Nanobody changes at a helical site on a DUF2249 protein

An arginine on a helix, its charged tip carried on a long hydrocarbon stem, sits beside a patch of leucines on the target, a DUF2249 domain-containing protein from Burkholderiales. The binder is a 125-residue nanobody (VHH). All structures and binding outcomes here are computed, and none is measured.

Target sequence: MKPLACETTLALCGLEPPEPMERVLAALRTLAHDAYLRMVIDREPVPLFALLSRGGFEYEVRGPASGRYEIDIWRHG

Starting nanobody: QVQLVESGGGSVQAGGSLRLSCAASGYTFSTYAMGWFRQAPGKEREGVAALTRYGGSTYYADSVKGRFTVSLDNAKNTVYLQMNSLKPEDTALYYCAARLRIGELNLDPEDYDYWGQGTQVTVSA

Computed backbone of the complex, before any changes:
Amino acid sequence: MKPLACETTLALCGLEPPEPMERVLAALRTLAHDAYLRMVIDREPVPLFALLSRGGFEYEVRGPASGRYEIDIWRHG
Amino acid sequence: QVQLVESGGGSVQAGGSLRLSCAASGYTFSTYAMGWFRQAPGKEREGVAALTRYGGSTYYADSVKGRFTVSLDNAKNTVYLQMNSLKPEDTALYYCAARLRIGELNLDPEDYDYWGQGTQVTVSA
């Protein structure tokens, strides 16, 4: 079940690979069990989804809207 | 499925160097970290070195710090272990391993999900 609290939001638009991936994975390493992480990015990060699903996380994708995706990520609980 | 194949093992005199390779294939984009482990006859498997696929964080066993370097070529899905200043106590079967779970990097074999068959390293005095 998705937590109610957002721990932080990562602004990743305009960044070149692999930097968005590196930032998301670094934040997820220490993500609190009662919070979710939000990332905002200007392309669909398809490679990330497999890492999340196999890596112990769930996610919810919104967009594209005006060229942006919002993705909420939390620990599989 | 992820398949891991080690190569580069062999015999070398103490003080020498070897470079191990581990080629990964299959569903490799889902792996969070890669590690090297080793097992000498009659001993438990022990962690040697690990790194995250993204961000380049590394973790080394104290016994190999300053002598061994782990690296990754993501384009080739290949992890390397450069072993310098080899000692007879480095003699072991060396395994490559892959870890799916995102978290703090470690050398605990139980955190690694896929394993290669190993490559033998023998260091003579």
């Amino acid at each position: 079940m998705k937590p109610l609290a957002c721990e932080t939001t990562l602004a990743l638009c305009g960044l070149e690979p692999p930097e968005p991936m590196e930032r998301v994975l670094a934040a997820l390493r220490t993500l609190a069990h009662d919070a979710y992480l939000r990332m905002v990015i200007d392309r669909e990060p398809v490679p990330l989804f497999a890492l999340l699903s196999r890596g112990g996380f769930e996610y919810e994708v919104r967009g594209p809207a005006s060229g942006r995706y919002e993705i909420d990520i939390w620990r599989h609980g | 499925q992820v398949q891991l194949v080690e190569s580069g093992g062999g015999s070398v005199q103490a003080g020498g160097s070897l470079r191990l390779s581990c080629a990964a294939s299959g569903y490799t984009f889902s792996t969070y970290a890669m590690g090297w482990f080793r097992q000498a006859p009659g001993k438990e498997r022990e962690g040697v070195a690990a790194l995250t696929r993204y961000g380049g964080s590394t973790y080394y066993a104290d016994s190999v710090k300053g002598r061994f370097t782990v690296s990754l070529d993501n384009a080739k899905n290949t992890v390397y272990l450069q072993m310098n200043s080899l000692k007879p106590e480095d003699t072991a079967l060396y395994y490559c391993a892959a870890r799916l779970r995102i978290g703090e990097l470690n050398l605990d074999p139980e955190d690694y999900d896929y394993w290669g068959q190993g490559t033998q390293v023998t260091v003579s005095a």

Numbering runs sequentially along each chain, with no antibody scheme. In the starting binder's first loop, CDR1, Ser30 rests against target Ala50 and that arginine, Arg54, while Tyr32 meets target Leu25. Tyr54 of CDR2 covers target Met21, Leu25 and Leu51. In CDR3, Leu100 leans on target Arg54, Glu104 lies against target Arg29, and Ile102 nestles among target Leu25, Leu28, Gly55 and Phe57.

Every change is in the binder. Each mutant is made from, and compared with, the best design so far, called the template.

Mutant 1. Good or bad for binding: T31L, Y32F and G55S? Prediction: Very bad. In the template, Tyr32 sits against target Leu25, while binder Thr31 and Gly55 only graze target Leu51 and Glu22, respectively. The mutant cannot be placed reliably on the target. The missing tyrosine hydroxyl or altered loop shapes could be responsible, but the effects cannot be separated.

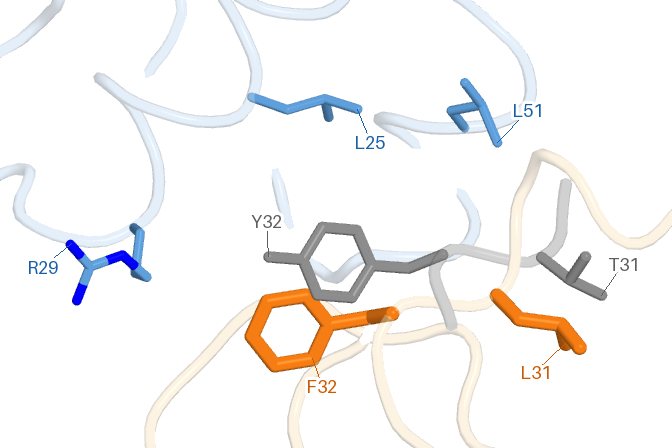
Y32F and T31L near target Leu25, Arg29 and Leu51, with old side chains in gray, new ones in orange and target residues in blue. In every panel, a dashed line is a polar contact in that particular model; some don't hold up in repeat predictions, and the text doesn't count them.

Mutant 2. Is Y27G deleterious to binding of the target? Prediction: Yes, severely. Tyr27 of CDR1 has no lasting contact with the target, yet without its side chain no convincing complex emerges. Contacts do not explain this; the tyrosine may help to shape the loop.

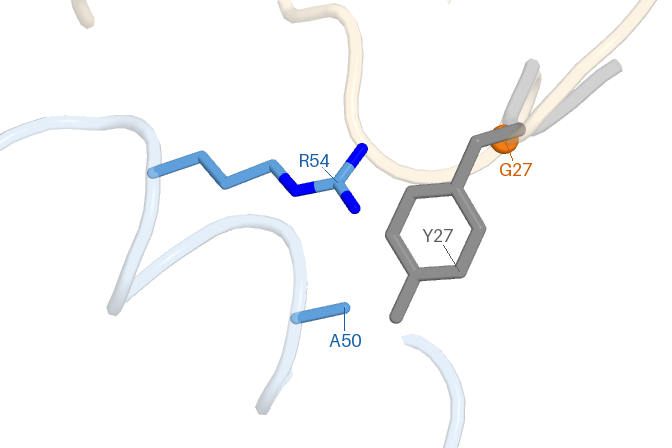
Y27G, shown with target Ala50 and Arg54.

Mutant 3. What's the binding verdict on Y54W with G55Y? Prediction: Unfavorable, with much weaker binding. Binder Tyr54 lies across the nonpolar side chains of target Met21, Leu25 and Leu51, and the adjacent glycine brushes target Glu22. With both enlarged, the binding position becomes uncertain. Two bulky neighboring rings may be more than this part of CDR2 can accommodate.

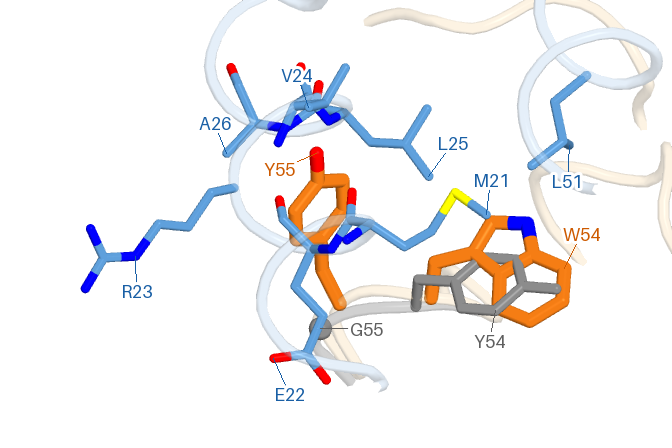
Y54W and G55Y overlaid on the template's pose, near target Met21, Glu22, Leu25 and Leu51.

Mutant 4. Good or bad for binding: Y54F, L100H and Y114D? Prediction: Good, and this mutant becomes the template. Binder Phe54 keeps the tyrosine's contacts with target Met21, Leu25 and Leu51, a greasy surface that suits a plain aromatic ring. In CDR3, His100 lies against target Arg54 as the leucine does and adds a hydrogen bond to it, which a leucine side chain cannot make. Binder position 114 has no steady target contact before or after. The new bond is a plausible source of the gain, though no change is tested alone.

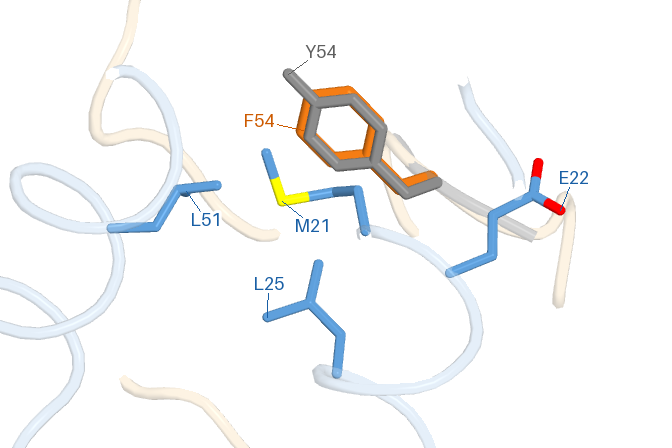
Y54F with target Met21, Glu22, Leu25 and Leu51.

Mutant 5. Are Y32F, R101L and I102L together deleterious to binding? Prediction: Yes, highly deleterious. The template's Ile102 fits among target Leu25, Leu28, Gly55 and Phe57, and its backbone hydrogen-bonds to the backbone of that glycine. Binder Tyr32 and Arg101 touch the target only lightly. The mutant has no dependable bound arrangement. Leucine is nonpolar too but branches differently, which might spoil the fit, although either companion change could also be to blame.

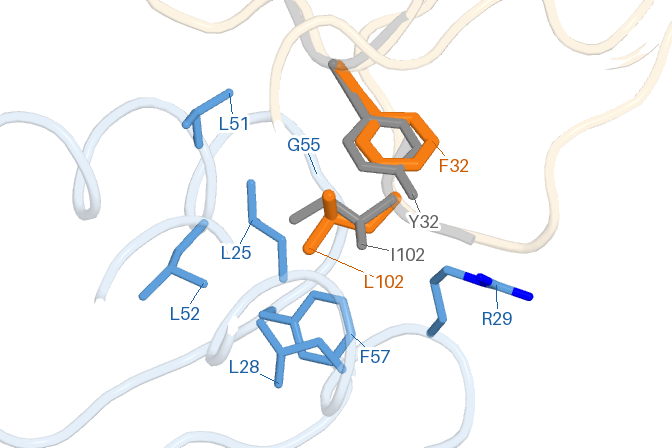
I102L and Y32F overlaid on the template's pose, near target Leu25, Leu28, Arg29, Gly55 and Phe57.

Mutant 6. What's the binding verdict on F54I? Prediction: Unfavorable, with far weaker binding. Binder Phe54 spans target Met21, Leu25 and Leu51, whereas the isoleucine version finds no clear seat on the target. Being hydrophobic appears insufficient here: a short, branched side chain probably lacks the reach and flat face of the ring.

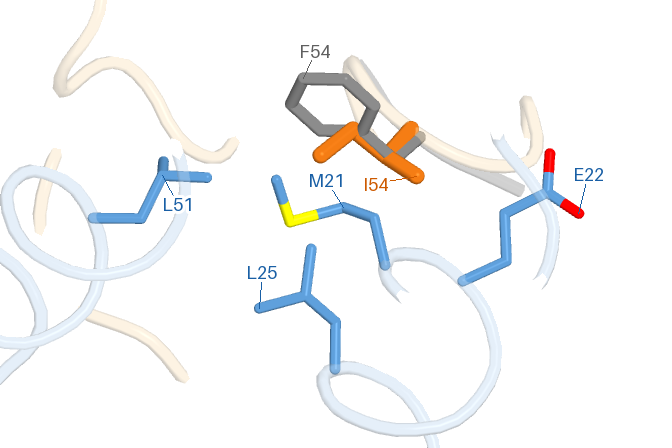
F54I superimposed on the template's pose, beside target Met21, Leu25 and Leu51.

Mutant 7. Good or bad for binding: S30T, I102L and G103I? Prediction: Decidedly bad. In the template, Ser30 meets target Ala50 and Arg54, Ile102 supplies its nonpolar contacts and backbone bond, and Gly103 skims target Arg29. None of these contacts can be trusted in the mutant, whose placement is uncertain. Reshaping position 102 while stiffening its neighbor may distort CDR3, but the threonine's share is unknown.

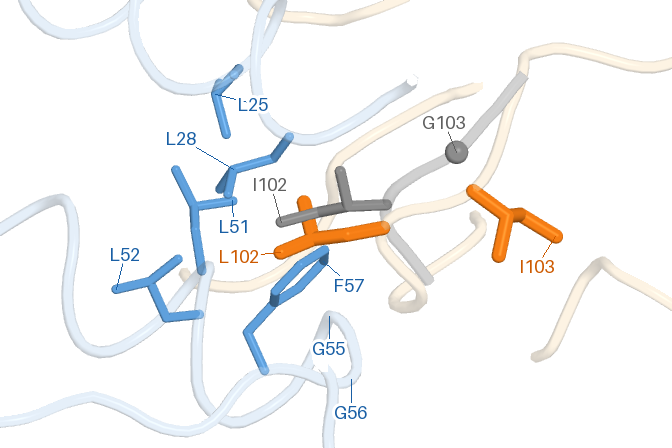
I102L and G103I overlaid on the template's pose, with target Leu25, Leu28, Gly55 and Phe57.

Mutant 8. Is the combination F54S, G55D and G103V deleterious to binding? Prediction: Yes, strongly. Serine removes the ring that covers target Met21, Leu25 and Leu51. Aspartate brings a negative charge to a position near target Glu22, and valine replaces the flexible glycine near target Arg29. No credible complex results, perhaps through lost nonpolar contact, charge repulsion, loop strain or a mixture of these.

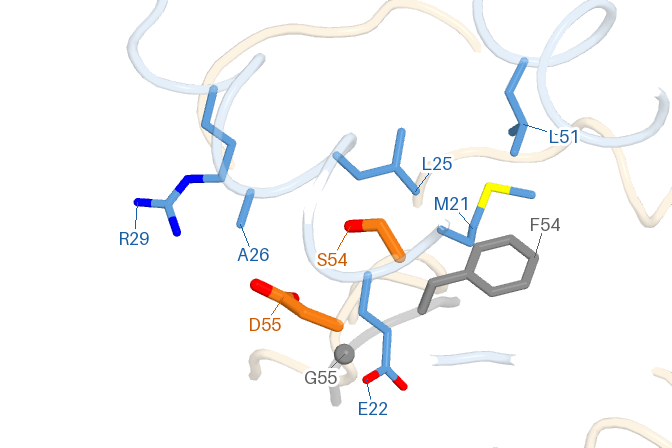
F54S and G55D superimposed on the template's pose, with target Met21, Glu22, Leu25 and Leu51.

Mutant 9. What's the binding verdict on Y32R? Prediction: Unfavorable, with much weaker binding. In this template, Tyr32 makes only glancing contact with target Arg29 and Leu51, yet arginine here leaves the binder without a settled position. A positive charge may be unwelcome between another arginine and a leucine, or the ring may support the binder's own loops.

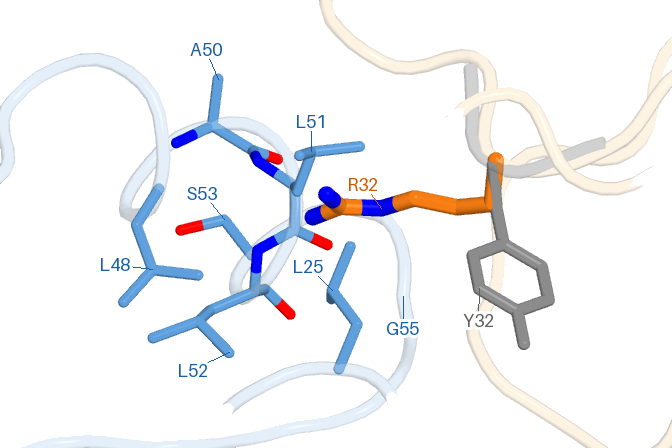
Y32R overlaid on the template's pose, near target Leu25, Ala50, Leu51 and Gly55.

Mutant 10. Good or bad for binding: H100D, I102W and N106P? Prediction: Very bad. The changes replace both the histidine bonded to target Arg54 and the isoleucine lodged beside target Leu28 and Phe57; binder Asn106 has no regular target partner. Although aspartate could in principle pair with the arginine, no reliable complex appears. Tryptophan may be too large for the isoleucine's niche, and proline may bend CDR3.

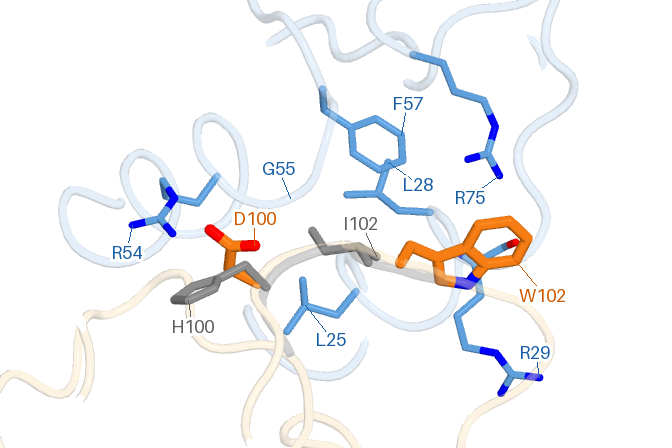
I102W and H100D superimposed on the template's pose, with target Leu25, Leu28, Arg54 and Phe57.

Mutant 11. Are Y27L, S30G and I102R together deleterious to binding? Prediction: Yes, severely. The template's Tyr27 just reaches target Ala50, Ser30 rests on target Ala50 and Arg54, and Ile102 occupies its nonpolar niche. The mutant's bound position is unresolved. Burying a charged arginine among leucines and a phenylalanine is likely to be costly, though the CDR1 changes may contribute too.

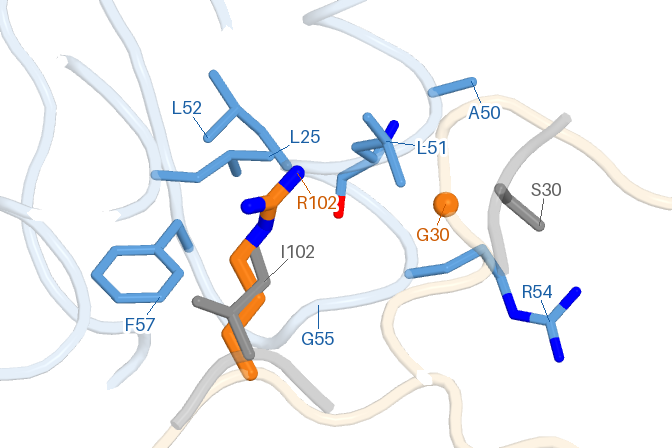
I102R and S30G overlaid on the template's pose, with target Leu25, Ala50, Arg54 and Phe57.

Mutant 12. What's the binding verdict on G103N? Prediction: Unfavorable, with far weaker binding. Binder Gly103 hardly touches target Arg29, so lost contact does little to explain why the mutant fails to dock convincingly. Glycine allows tight spacing and unusual backbone angles, which CDR3 may need in order to present the neighboring Ile102.

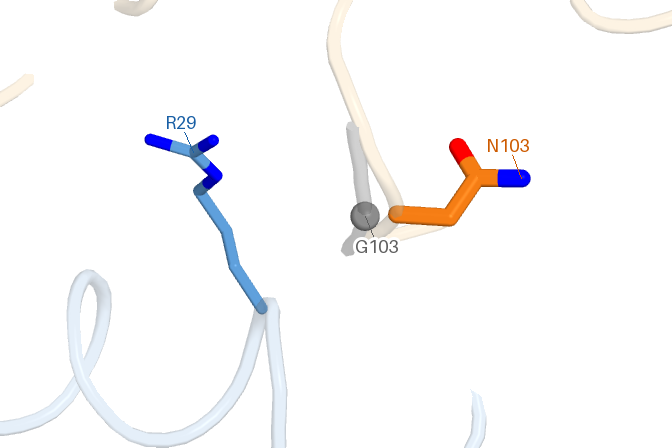
G103N superimposed on the template's pose, beside target Arg29.

Mutant 13. Good or bad for binding: Y27W? Prediction: Bad, by a wide margin. Binder Tyr27 only brushes target Ala50, and the tryptophan version has no trustworthy placement. Contacts again say little. Since both glycine and a larger ring fare poorly as single changes, CDR1 may depend on tyrosine's particular size or its hydroxyl.

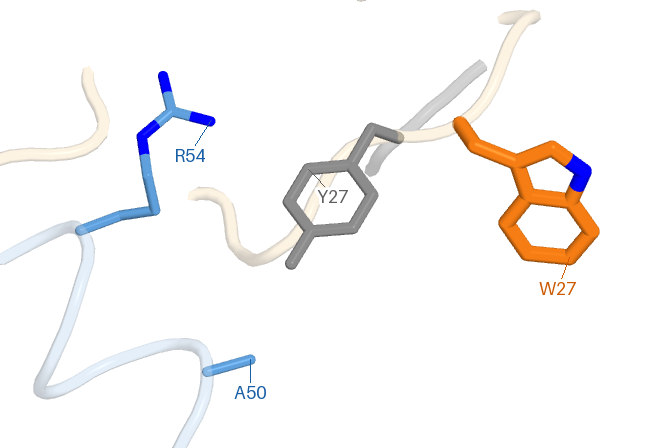
Y27W overlaid on the template's pose, with target Ala50 and Arg54.

Mutant 14. Is F29S with T31I deleterious to binding of the target? Prediction: No; it is advantageous, and both changes enter the template. Binder Phe29 grazes target Ala50 and Leu51; serine does the same and also skims target Pro47. Binder Ile31, like the threonine, touches target Leu51 lightly, while binder Ser30 loses its packing against target Ala50. These contacts do not account for the gain, which might come from a change in how CDR1 sits.

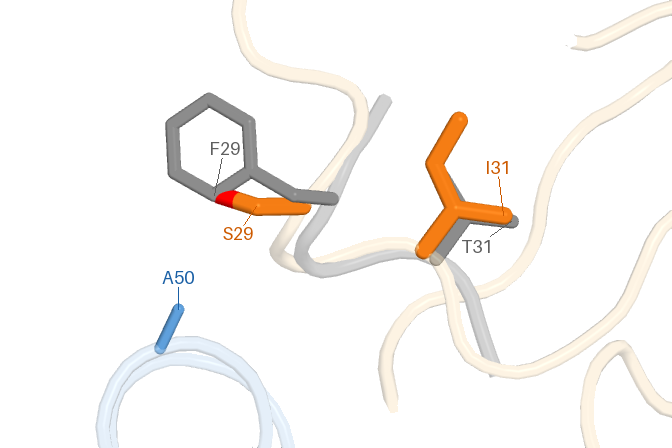
F29S and T31I, shown with target Ala50.

Mutant 15. What's the binding verdict on Y32F alone? Prediction: Unfavorable, with weaker binding. In the current template, Tyr32 hydrogen-bonds to target Arg29. Phenylalanine, lacking the hydroxyl, merely rests against that arginine. Binder Ser57 gains a hydrogen bond to the same arginine and binder Ile102 gains contact with it, but these apparently do not make up for the missing hydroxyl. The template keeps its tyrosine.

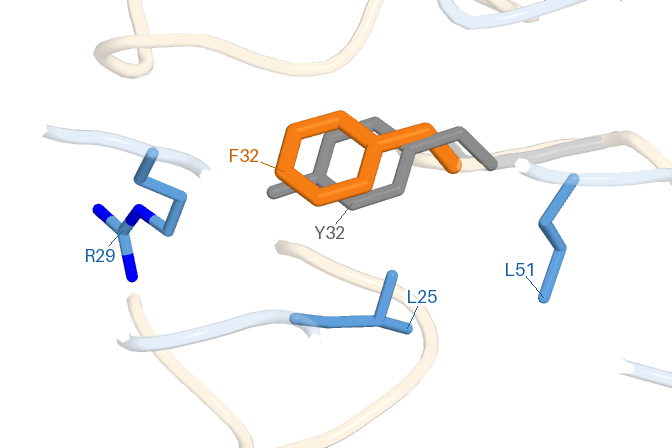
Y32F with target Leu25, Arg29 and Leu51.

Mutant 16. Good or bad for binding: S30D? Prediction: Good, and the change is carried forward. Binder Ser30 lies against target Arg54. Aspartate keeps that contact, restores packing against target Ala50 and forms a salt bridge with the arginine. This lone change earns the credit, probably because its short side chain puts a negative charge next to the arginine's positive tip.

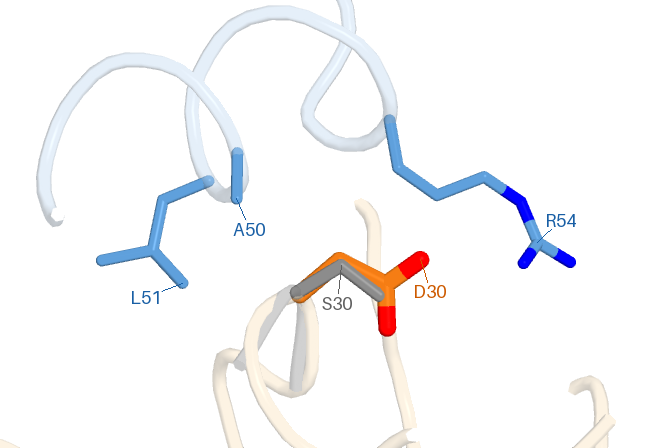
S30D with target Ala50, Leu51 and Arg54.

Mutant 17. Is F54D with R101Y deleterious to binding? Prediction: Yes, highly deleterious. The template's Phe54 covers target Met21, Leu25 and Leu51, while its Arg101 only skirts target Arg54 and Gly55. The mutant yields no well-defined complex. A small, charged side chain facing that oily patch is the likelier culprit, although R101Y is not tested separately.

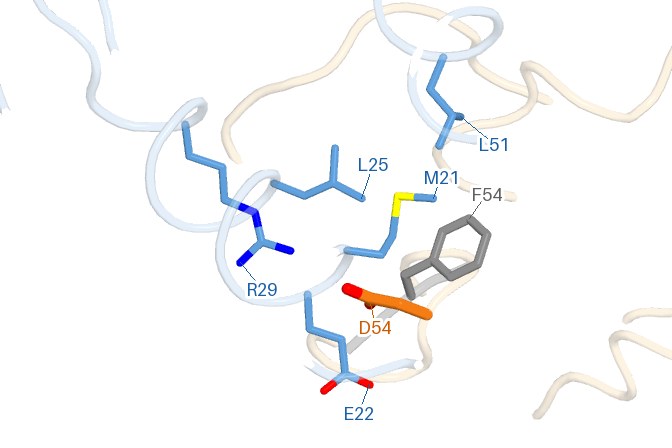
F54D superimposed on the template's pose, near target Met21, Glu22, Leu25 and Leu51.

The best design overall is mutant 16, which carries F29S, S30D, T31I, Y54F, L100H and Y114D. It is predicted to bind far better than the starting nanobody, with moderate confidence in the modelled interface.

Final nanobody: QVQLVESGGGSVQAGGSLRLSCAASGYTSDIYAMGWFRQAPGKEREGVAALTRFGGSTYYADSVKGRFTVSLDNAKNTVYLQMNSLKPEDTALYYCAARHRIGELNLDPEDYDDWGQGTQVTVSA

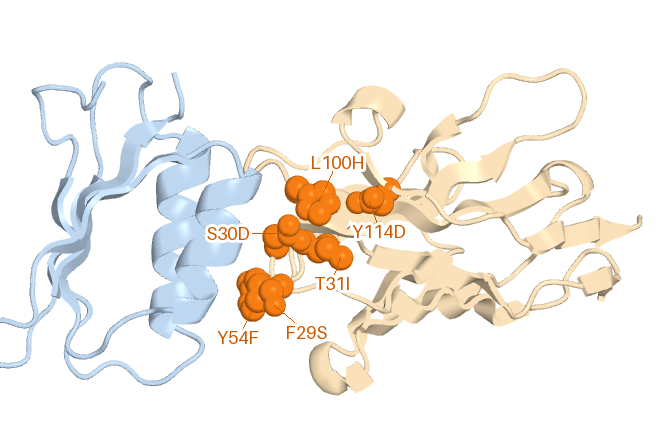
The final complex, with the target in pale blue, the binder in pale orange and side chains that differ from the start as orange spheres.

The predictions favor an interface carried by binder positions 30, 54, 100 and 102. Facing target Arg54, they favor a short acidic side chain at 30 and histidine at 100, although the histidine arrives with other changes and, in the final model, rests against the arginine without its earlier hydrogen bond. Binder position 54 calls for a six-membered aromatic ring over target Met21, Leu25 and Leu51. Isoleucine suits position 102, filling the niche by target Leu25, Leu28 and Phe57 while its backbone bonds to target Gly55. Every mutant replacing it fares badly, though none replaces it alone.

Around these positions, the predictions favor keeping binder Tyr27, Tyr32 with its hydroxyl, and Gly103, and adopting Ser29 and Ile31 as a pair. They argue against giving up the ring at binder position 54 and, less directly, against crowding CDR2 or pointing charges at the target's nonpolar patch. They also warn against assuming that a residue with little target contact is free to change.